The starting design is an antibody Fv directed at a DUF433 domain-containing protein from the Terrabacteria group. Nothing here has been tested at the bench: the structures and the effects on binding are all computed.

Target: MEFTGLRKSDDRAFPEITYVRGASGELVPVLRGTRLRVQTVVIAAHKWGFSPNQIATEYDLSEAQVNDVFAFYAAHSQEIDASIAAERIIEAANL

Starting design: VH: EVKLVESGGGLVKPGGSLKLSCAASGFTISSYWMSWIRQTPEKRLEWVATINPKADVAYYPDSVKGRFTISKDNARNTLYLQMSSLRSGDTALYYCTRNNWKTGSLDVWGQGTTVTVSS VL: DVLMTQTPLSLPVSLGDQASISCRSSQSLLLGKGGSILEWYLQKPGQSPKLLIYKISNRFSGVPDRFSGSGSGTDFTLKISRVEAEDLGVYYCFQSTMISYTFGSGTKLEIK

A model of the two together, with the target as the first chain:
């Protein structure tokens, strides 16, 4: 294992999800092998109303990736909702 | 042969509860998104619920959210719809359907089971 | 919710006629890269609905090539180039681009 850097442990129940460091140094869940954040997909589904299949088309995702994103959100909703809310506060402060 | 068979419909008073079942054969429901669609006496088709393969994510229209729960029993290869606080507007023929992931379509339909909500 | 409006509600035809059924959504189903999840179903008397067309223009397995779908955005059309007796019934459009998923009101194709 690497001895450099710290990061949040992956949840092994969701093999398509991993964590990367965001702009402020915080760990952000993304689809593995992409830069697509879980919260981006959640916003598309819940705020804009996109279906799972339309999300797969819009973001070029496999069935496994889409299933894991929604299942990951169901299991980690507090974390994701907090990250969405925190981003809205930052955006409002910059307007 | 791929087949869906609904059961559990009947006559129920307003405010009552009913649990619908859908037995699947020829495929494994744990591998598919599944939906309930209902057809009203006026012949309108209405989406009621959708559940993912793992059965840990479900979607509902506002008209039934909080009153209906979709679920699976993977061991029995059976889909369910638990209905509560039933209203006259819930009277319909309830279809179990399988979602085809690649096409986004409802490619398998059961024959339906009738729910009548009447005082 | 996306409202799906079908016209006409009843379409009387003679066998061999061309038929055209319109479906209009209350908001655009074209989101980003293009393409929408819009489908057509046929329900024959006493039967459950059956898939005809998926993703606007793709015929489902076993559907004759006299059926064609087209459209984009808010306006979608199902055409039957030469109506046969087996084509009679009620046609529904369906969108699953956005939750809540919504059906059109139906178009009854029937003999004059």
């Amino acid at each position: 294992m690497e001895f450099t850097g710290l990061r949040k442990s992956d949840d092994r129940a969701f093999p398509e999800i991993t964590y990367v460091r965001g702009a402020s140094g915080e760990l952000v869940p993304v689809l593995r092998g992409t830069r697509l954040r879980v919260q981006t997909v959640v916003i598309a589904a819940h705020k804009w109303g996109f279906s799972p299949n339309q999300i797969a088309t819009e973001y070029d995702l496999s069935e496994a990736q889409v299933n894991d994103v929604f299942a990951f959100y169901a299991a980690h909703s507090q974390e994701i909702d907090a990250s969405i809310a925190a981003e809205r506060i930052i955006e409002a402060a910059n307007l | 042969e791929v087949k869906l068979v609904e059961s559990g419909g009947g006559l129920v008073k307003p405010g009552g509860s009913l649990k619908l079942s859908c037995a699947a054969s020829g495929f494994t429901i744990s591998s598919y998104w599944m939906s309930w669609i209902r057809q009203t006496p006026e012949k309108r088709l209405e989406w009621v619920a959708t559940i993912n393969p793992k059965a840990d994510v479900a979607y509902y229209p506002d008209s039934v959210k909080g009153r209906f729960t979709i679920s699976k029993d993977n061991a029995r290869n059976t889909l369910y719809l638990q209905m509560s606080s039933l209203r006259s507007g819930d009277t319909a023929l309830y279809y179990c359907t399988r979602n085809n992931w690649k096409t986004g379509s409802l490619d398998v339909w059961g024959q339906g089971t009738t729910v009548t909500v009447s005082s | 919710d996306v409202l799906m409006t079908q016209t006409p509600l009843s379409l009387p035809v003679s066998l061999g006629d061309q038929a055209s059924i319109s479906c209009r959504s209350s908001q655009s189903l074209l989101l980003g890269k293009g393409g929408s999840i819009l489908e057509w179903y046929l329900q024959k008397p006493g039967q459950s609905p059956k898939l005809l067309i998926y993703k606007i223009s793709n015929r489902f397995s076993g559907v004759p090539d006299r059926f064609s779908g087209s459209g984009s955005g808010t306006d979608f059309t199902l055409k039957i180039s030469r109506v046969e007796a087996e084509d009679l019934g009620v046609y529904y459009c369906f969108q699953s681009t956005m939750i809540s998923y919504t059906f059109g009101s139906g178009t009854k194709l029937e003999i004059k």

Residues are numbered sequentially along each chain, without an antibody numbering scheme. The light chain's CDR-L3 lies along the target's G49–S51 loop, making backbone hydrogen bonds, while CDR-L1 touches the target's F50, N53 and Q54. Heavy-chain W101, in CDR-H3, rests among the target's P52, N53, A56, E63 and V66. CDR-H1 and CDR-H2 cover the helical face carrying the target's N67, F70 and A71.

## Light-chain L31T and T97K

In the starting design, light-chain L31 packs against the target's F50, while light-chain T97 hydrogen-bonds through its backbone to the target's S51 and touches Q54. Together, L31T and T97K are predicted to strengthen binding greatly, and this mutant becomes the current lead.

T31 now lies against the target's Q54 and T57, and K97 preserves the old threonine's contacts. Heavy-chain Y59 gains a hydrogen bond to the target's H46, while heavy-chain W101 trades the target's P52 and N53 for S62. A small polar threonine may suit its polar neighbors, but the whole interface adjusts, and neither change can be credited alone.

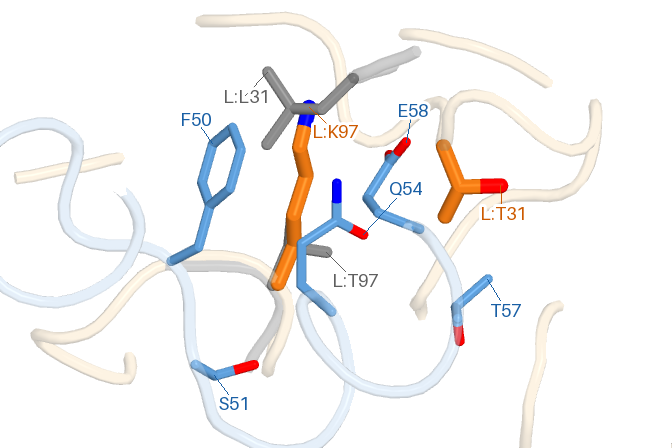
Light-chain L31T and T97K beside the target's F50, S51, Q54, T57 and E58, with old side chains in gray, new ones in orange and target residues in blue. Here and below, any dashes link polar atoms that lie close in one sampled model; some don't hold up in repeat predictions, and the text doesn't count them.

## Light-chain I99Y

The change I99Y puts an aromatic ring where light-chain I99 makes a backbone hydrogen bond with the target's G49. The mutant is predicted to bind far worse than the current lead. Tyrosine keeps that bond and also packs on G49, so the contacts do not explain the loss.

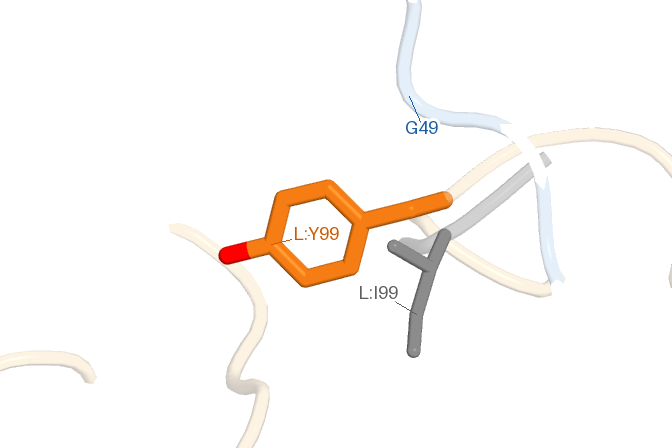
Light-chain I99Y beside the target's G49.

## Heavy-chain P53I

Heavy-chain P53, in CDR-H2, rests on the target's N67. Replacing it with isoleucine is predicted to weaken binding sharply.

I53 touches the target's E63 instead. Nearby, heavy-chain K54 gains a salt bridge to the target's D68, but heavy-chain W33 loses the target's F70 and heavy-chain D56 loses A74. Proline's ring restricts the backbone, and that restraint may hold the loop in a shape that fits this helix.

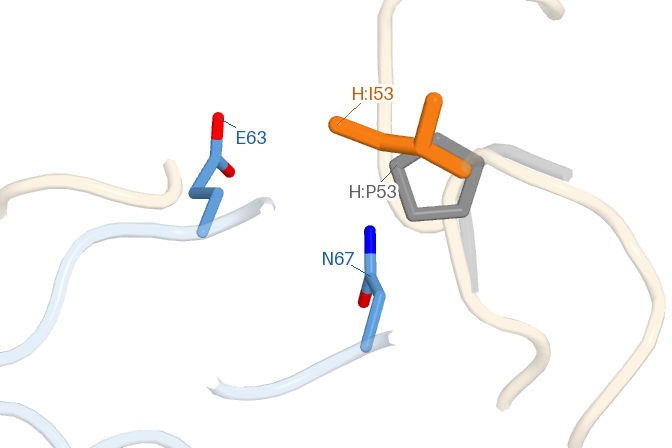
Heavy-chain P53I near the target's E63 and N67, with the old binder laid onto the new pose.

## Heavy-chain W33L

Heavy-chain W33 packs against the target's P52 and F70 and hydrogen-bonds to its N67. With W33L, predicted binding is much worse.

Leucine retains only P52. Heavy-chain N52 takes up a hydrogen bond to the target's N67, but heavy-chain Y59 loses its bond to the target's H46. Tryptophan offers both a broad nonpolar face and an NH donor, and a smaller aliphatic side chain probably cannot replace the combination.

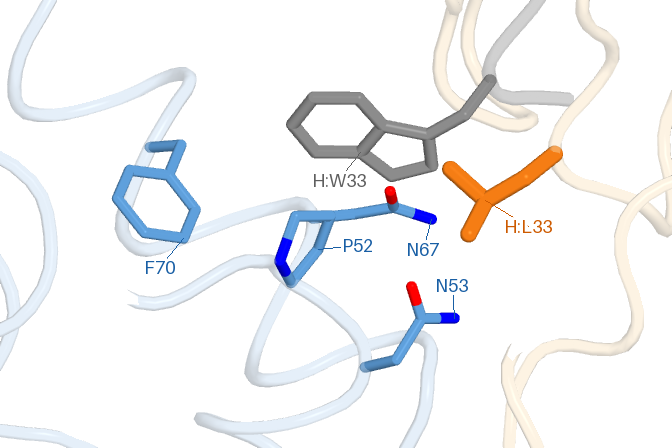
Heavy-chain W33L with the target's P52, N53, N67 and F70.

## Heavy-chain Y59P

This mutant places proline at heavy-chain Y59, which packs on the target's H46 and hydrogen-bonds to it. The change is predicted to weaken binding greatly. P59 makes no stable contact with the target, probably because it lacks tyrosine's reach and hydroxyl group. Proline may also disturb the local backbone.

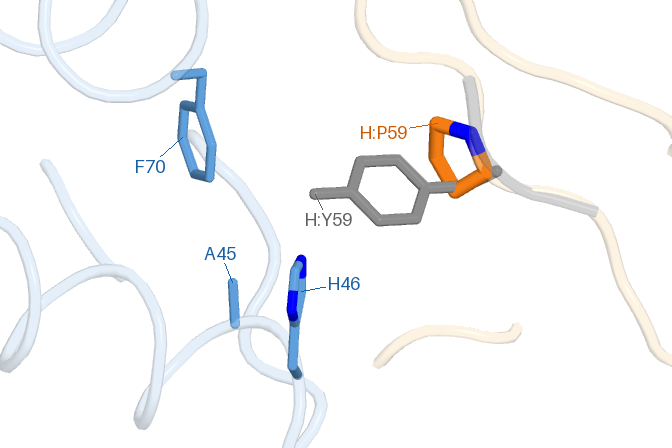
Heavy-chain Y59P facing the target's A45, H46 and F70.

## Heavy-chain K102Y and light-chain G32K

Heavy-chain K102 only grazes the target's N53, and light-chain G32 makes a backbone hydrogen bond to the target's E58. Combining K102Y with G32K gives a mutant predicted to bind far worse.

Y102 merely brushes the target's E63. K32 keeps the backbone bond, packs on E58 and adds a hydrogen bond to that residue's backbone, but heavy-chain Y59 loses the target's H46. A local gain may thus be paid for elsewhere, though which change is responsible is unresolved.

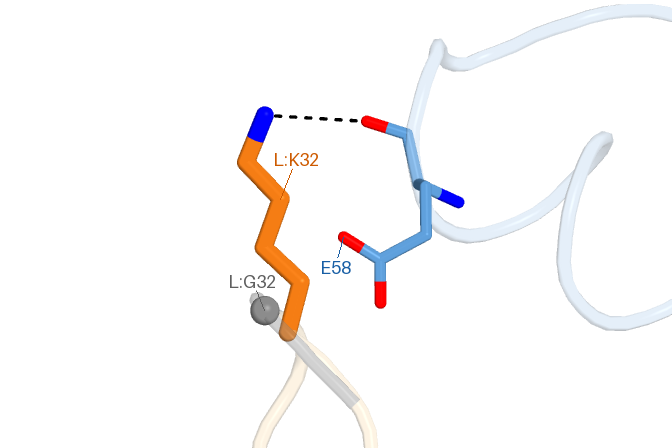
Light-chain G32K beside the target's E58.

## Heavy-chain G104P and light-chain M98S

Here G104P replaces a heavy-chain glycine that scarcely reaches the target's N53, and M98S replaces a light-chain methionine lying on the target's G49 and F50. The pair is predicted to weaken binding substantially.

P104 packs on N53, but S98 only skims the target. In CDR-H3, heavy-chain W101 and T103 lose hydrogen bonds to the target's E63 and N53, respectively. Lost nonpolar cover over F50, a stiffened CDR-H3, or both could account for the result.

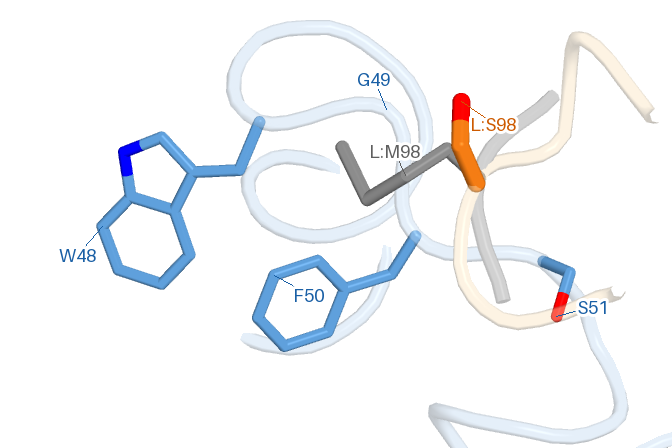
Light-chain M98S near the target's W48, G49, F50 and S51.

## Light-chain G32F and I99D

G32F and I99D alter light-chain residues whose backbones hydrogen-bond to the target's E58 and G49, respectively. Predicted binding falls far below that of the current lead.

The complex has no reliable modelled arrangement, so new contacts cannot be read from it. A bulky ring in place of glycine, or a charge in place of isoleucine, could plausibly disrupt these close backbone approaches.

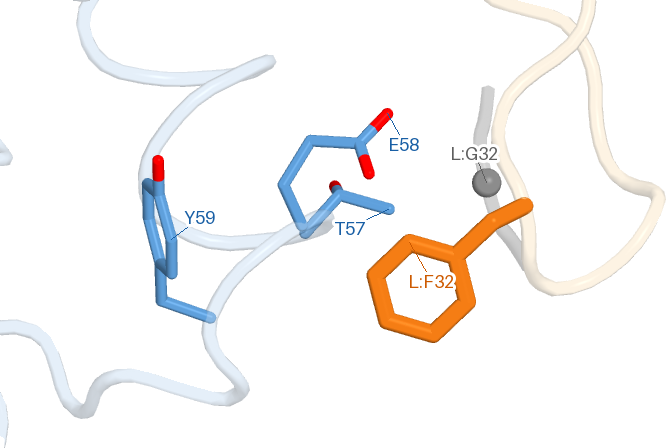
Light-chain G32F near the target's T57, E58 and Y59, with the mutant laid onto the earlier design's pose.

## Heavy-chain Y59E and light-chain G32N

Y59E removes the heavy-chain tyrosine that engages the target's H46, while G32N adds a side chain to the light-chain glycine bonded to the target's E58. This mutant is predicted to bind much worse.

Its placement on the target is also uncertain. Loss of the tyrosine ring may contribute, as with Y59P, and so may loss of glycine's backbone freedom, but the effects cannot be separated.

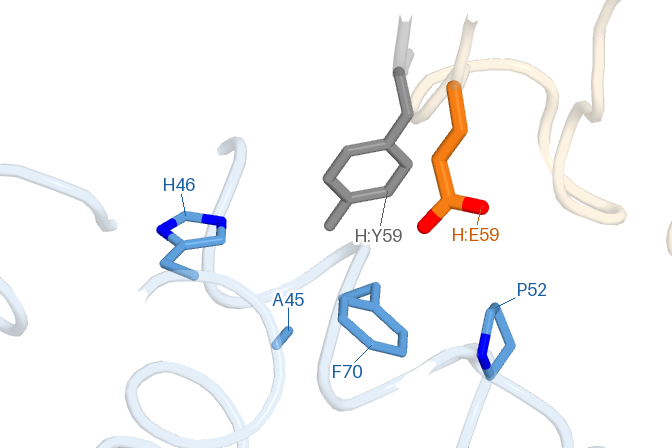
Heavy-chain Y59E with the target's A45, H46, P52 and F70.

## Light-chain L30H

Light-chain L30 makes only glancing contact with the target's Q54. L30H leaves predicted binding essentially unchanged, and the current lead stays. Histidine has no lasting contact with the target, which suggests that this side chain lies outside the working interface.

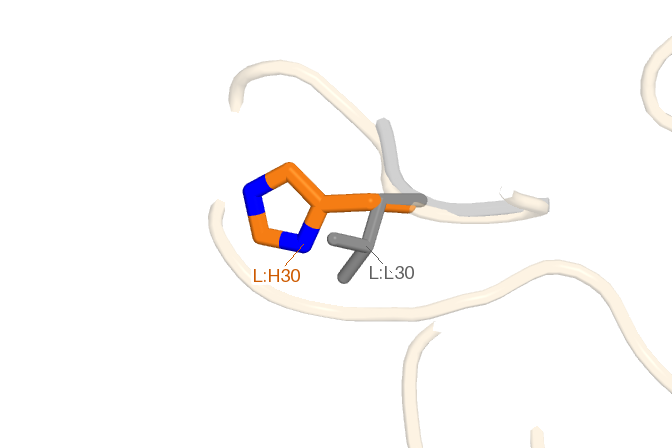
Light-chain L30H, with no target residue close enough to be drawn.

## Heavy-chain P53T and light-chain K97N

P53T replaces the heavy-chain proline on the target's N67. K97N replaces the light-chain lysine that packs on the target's Q54 and bonds through its backbone to S51. A large weakening of binding is predicted.

T53 hydrogen-bonds to N67, and N97 keeps the backbone bonds but no longer packs on Q54. Light-chain K33 also loses the target's T57. The new hydrogen bond may not repay the loss of proline's restraint or of lysine's long aliphatic stem, though neither change is isolated here.

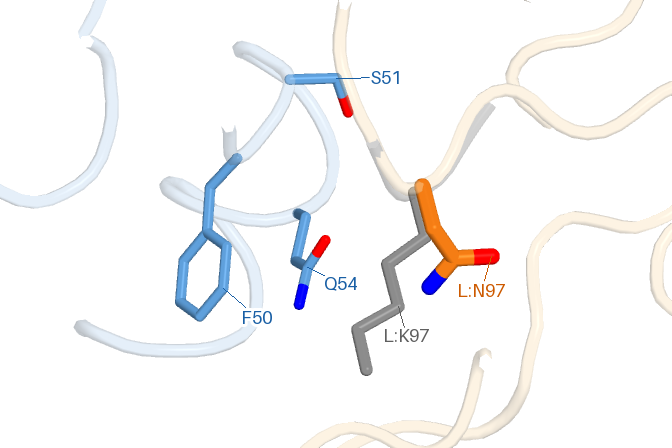
Light-chain K97N beside the target's F50, S51 and Q54.

## Heavy-chain W33V

Valine now replaces heavy-chain W33, the residue spanning the target's P52, N67 and F70. The mutant is predicted to bind far worse, and no dependable pose emerges. Valine is shorter than leucine and likewise has no side-chain donor, supporting the inference that this site needs tryptophan's size and polar NH.

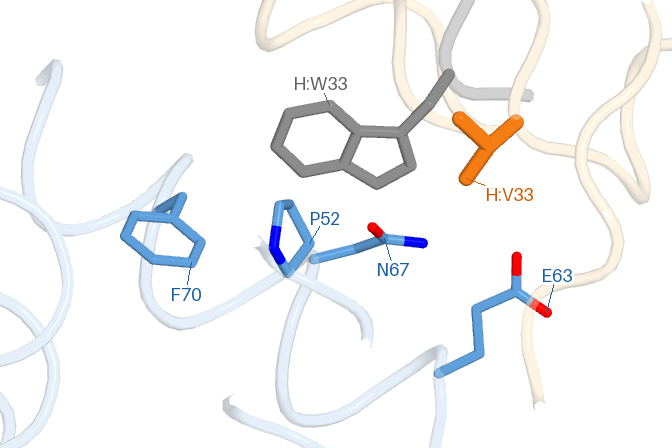
Heavy-chain W33V with the target's P52, E63, N67 and F70.

## Heavy-chain Y59G and G104A

Y59G strips away the heavy-chain side chain that meets the target's H46, and G104A adds a methyl group where the heavy chain grazes the target's N53. Together they are predicted to weaken binding severely.

A104 packs on N53, but G59 has no persistent target contact, and heavy-chain W33, K54 and D56 lose packing along the target's F70–A74 stretch. The missing tyrosine is a likely contributor, given Y59P, although alanine may share the cost.

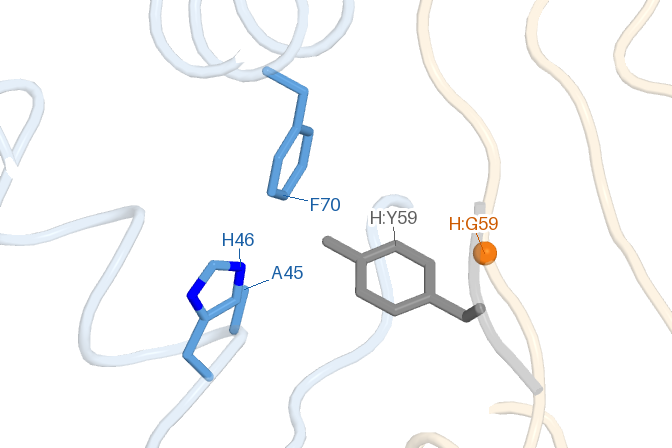
Heavy-chain Y59G facing the target's A45, H46 and F70.

## Heavy-chain D56F

In the current lead, heavy-chain D56 touches the target's A74. The change D56F is predicted to make binding much weaker.

Phenylalanine packs on the target's A71, which heavy-chain K54 no longer reaches, and heavy-chain Y59 comes away from the target's H46. Alanines might seem natural partners for a hydrophobic ring, but its bulk appears to unsettle the rest of CDR-H2.

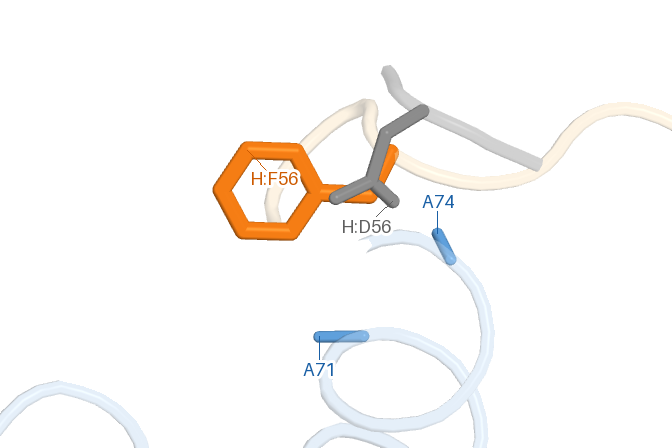
Heavy-chain D56F beside the target's A71 and A74.

## Light-chain I37F

Light-chain I37, in CDR-L1, packs against the target's Q54. With I37F the design is predicted to bind better, and this mutant becomes the current lead.

The ring extends across the target's N53, Q54 and T57, while light-chain T31 gives up T57. Heavy-chain D56 gains the target's A71, and heavy-chain Y59 gains F70. Polar side chains also present surfaces for packing, and a flat ring probably covers this helix face more fully than isoleucine does.

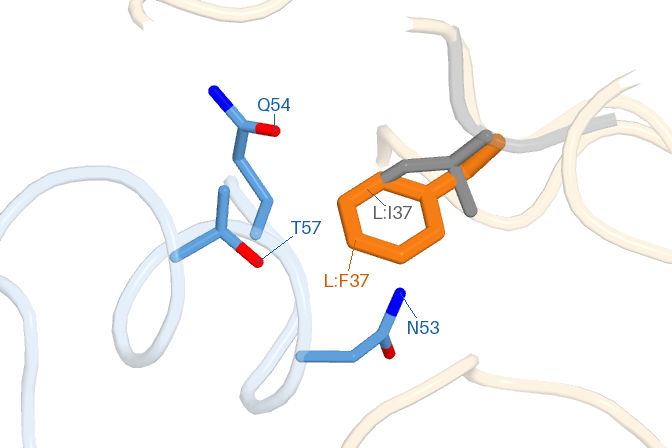
Light-chain I37F with the target's N53, Q54 and T57.

## Heavy-chain P53L

In the lead that now carries F37, leucine replaces heavy-chain P53, which still rests on the target's N67. The mutant is predicted to bind far worse.

L53 keeps the N67 contact, and heavy-chain Y59 loses the target's F70, which seems too little to explain so large an effect. Together with the isoleucine and threonine mutants, this suggests that proline matters more for loop shape than for its own contact.

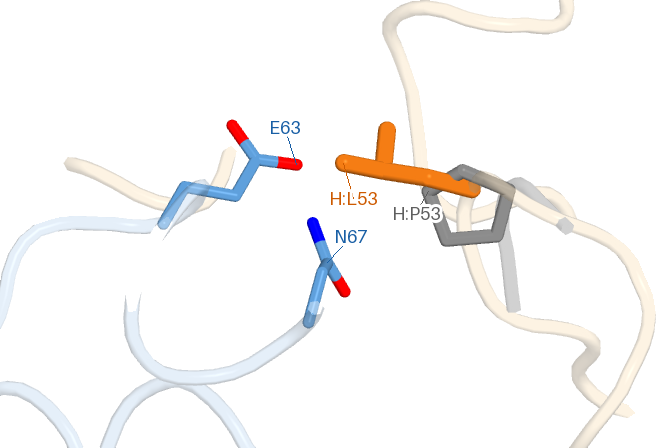
Heavy-chain P53L near the target's E63 and N67.

## The final design

The best design carries light-chain L31T, I37F and T97K, with the heavy chain unchanged. It is predicted to bind far better than the starting design, and its interface is modelled with confidence.

Final design: VH: EVKLVESGGGLVKPGGSLKLSCAASGFTISSYWMSWIRQTPEKRLEWVATINPKADVAYYPDSVKGRFTISKDNARNTLYLQMSSLRSGDTALYYCTRNNWKTGSLDVWGQGTTVTVSS VL: DVLMTQTPLSLPVSLGDQASISCRSSQSLLTGKGGSFLEWYLQKPGQSPKLLIYKISNRFSGVPDRFSGSGSGTDFTLKISRVEAEDLGVYYCFQSKMISYTFGSGTKLEIK

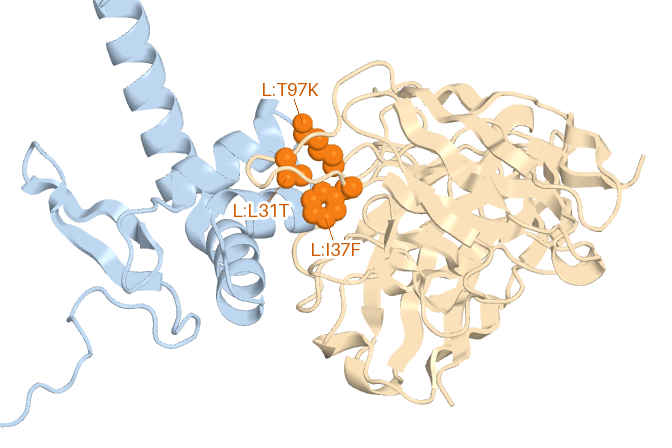
The whole final complex, with the target in pale blue, the binder in pale orange and the side chains that differ from the start as orange spheres.

## What the target wants

On the heavy chain, the predictions favor tryptophan at 33 to span the target's P52 and F70 and bond to N67, tyrosine at 59 to engage H46, and proline at 53. Heavy-chain W101 covers the target's A56, S62, E63 and V66, but was never varied.

On the light chain, they favor an aromatic ring at 37 across the target's N53, Q54 and T57, and T31 with K97, supported as a pair. The backbone of light-chain residues 96, 97 and 99 holds the target's G49–S51 loop. Keeping light-chain G32 and M98 and heavy-chain G104 looks prudent, although they were changed only in combinations, while light-chain position 30 tolerates histidine.

The predictions disfavor shrinking heavy-chain W33 or Y59, replacing heavy-chain P53, and adding aromatic bulk at heavy-chain 56 or light-chain 99. They favor added surface where it leaves the heavy-chain contacts with the target's H46, N67 and F70 intact.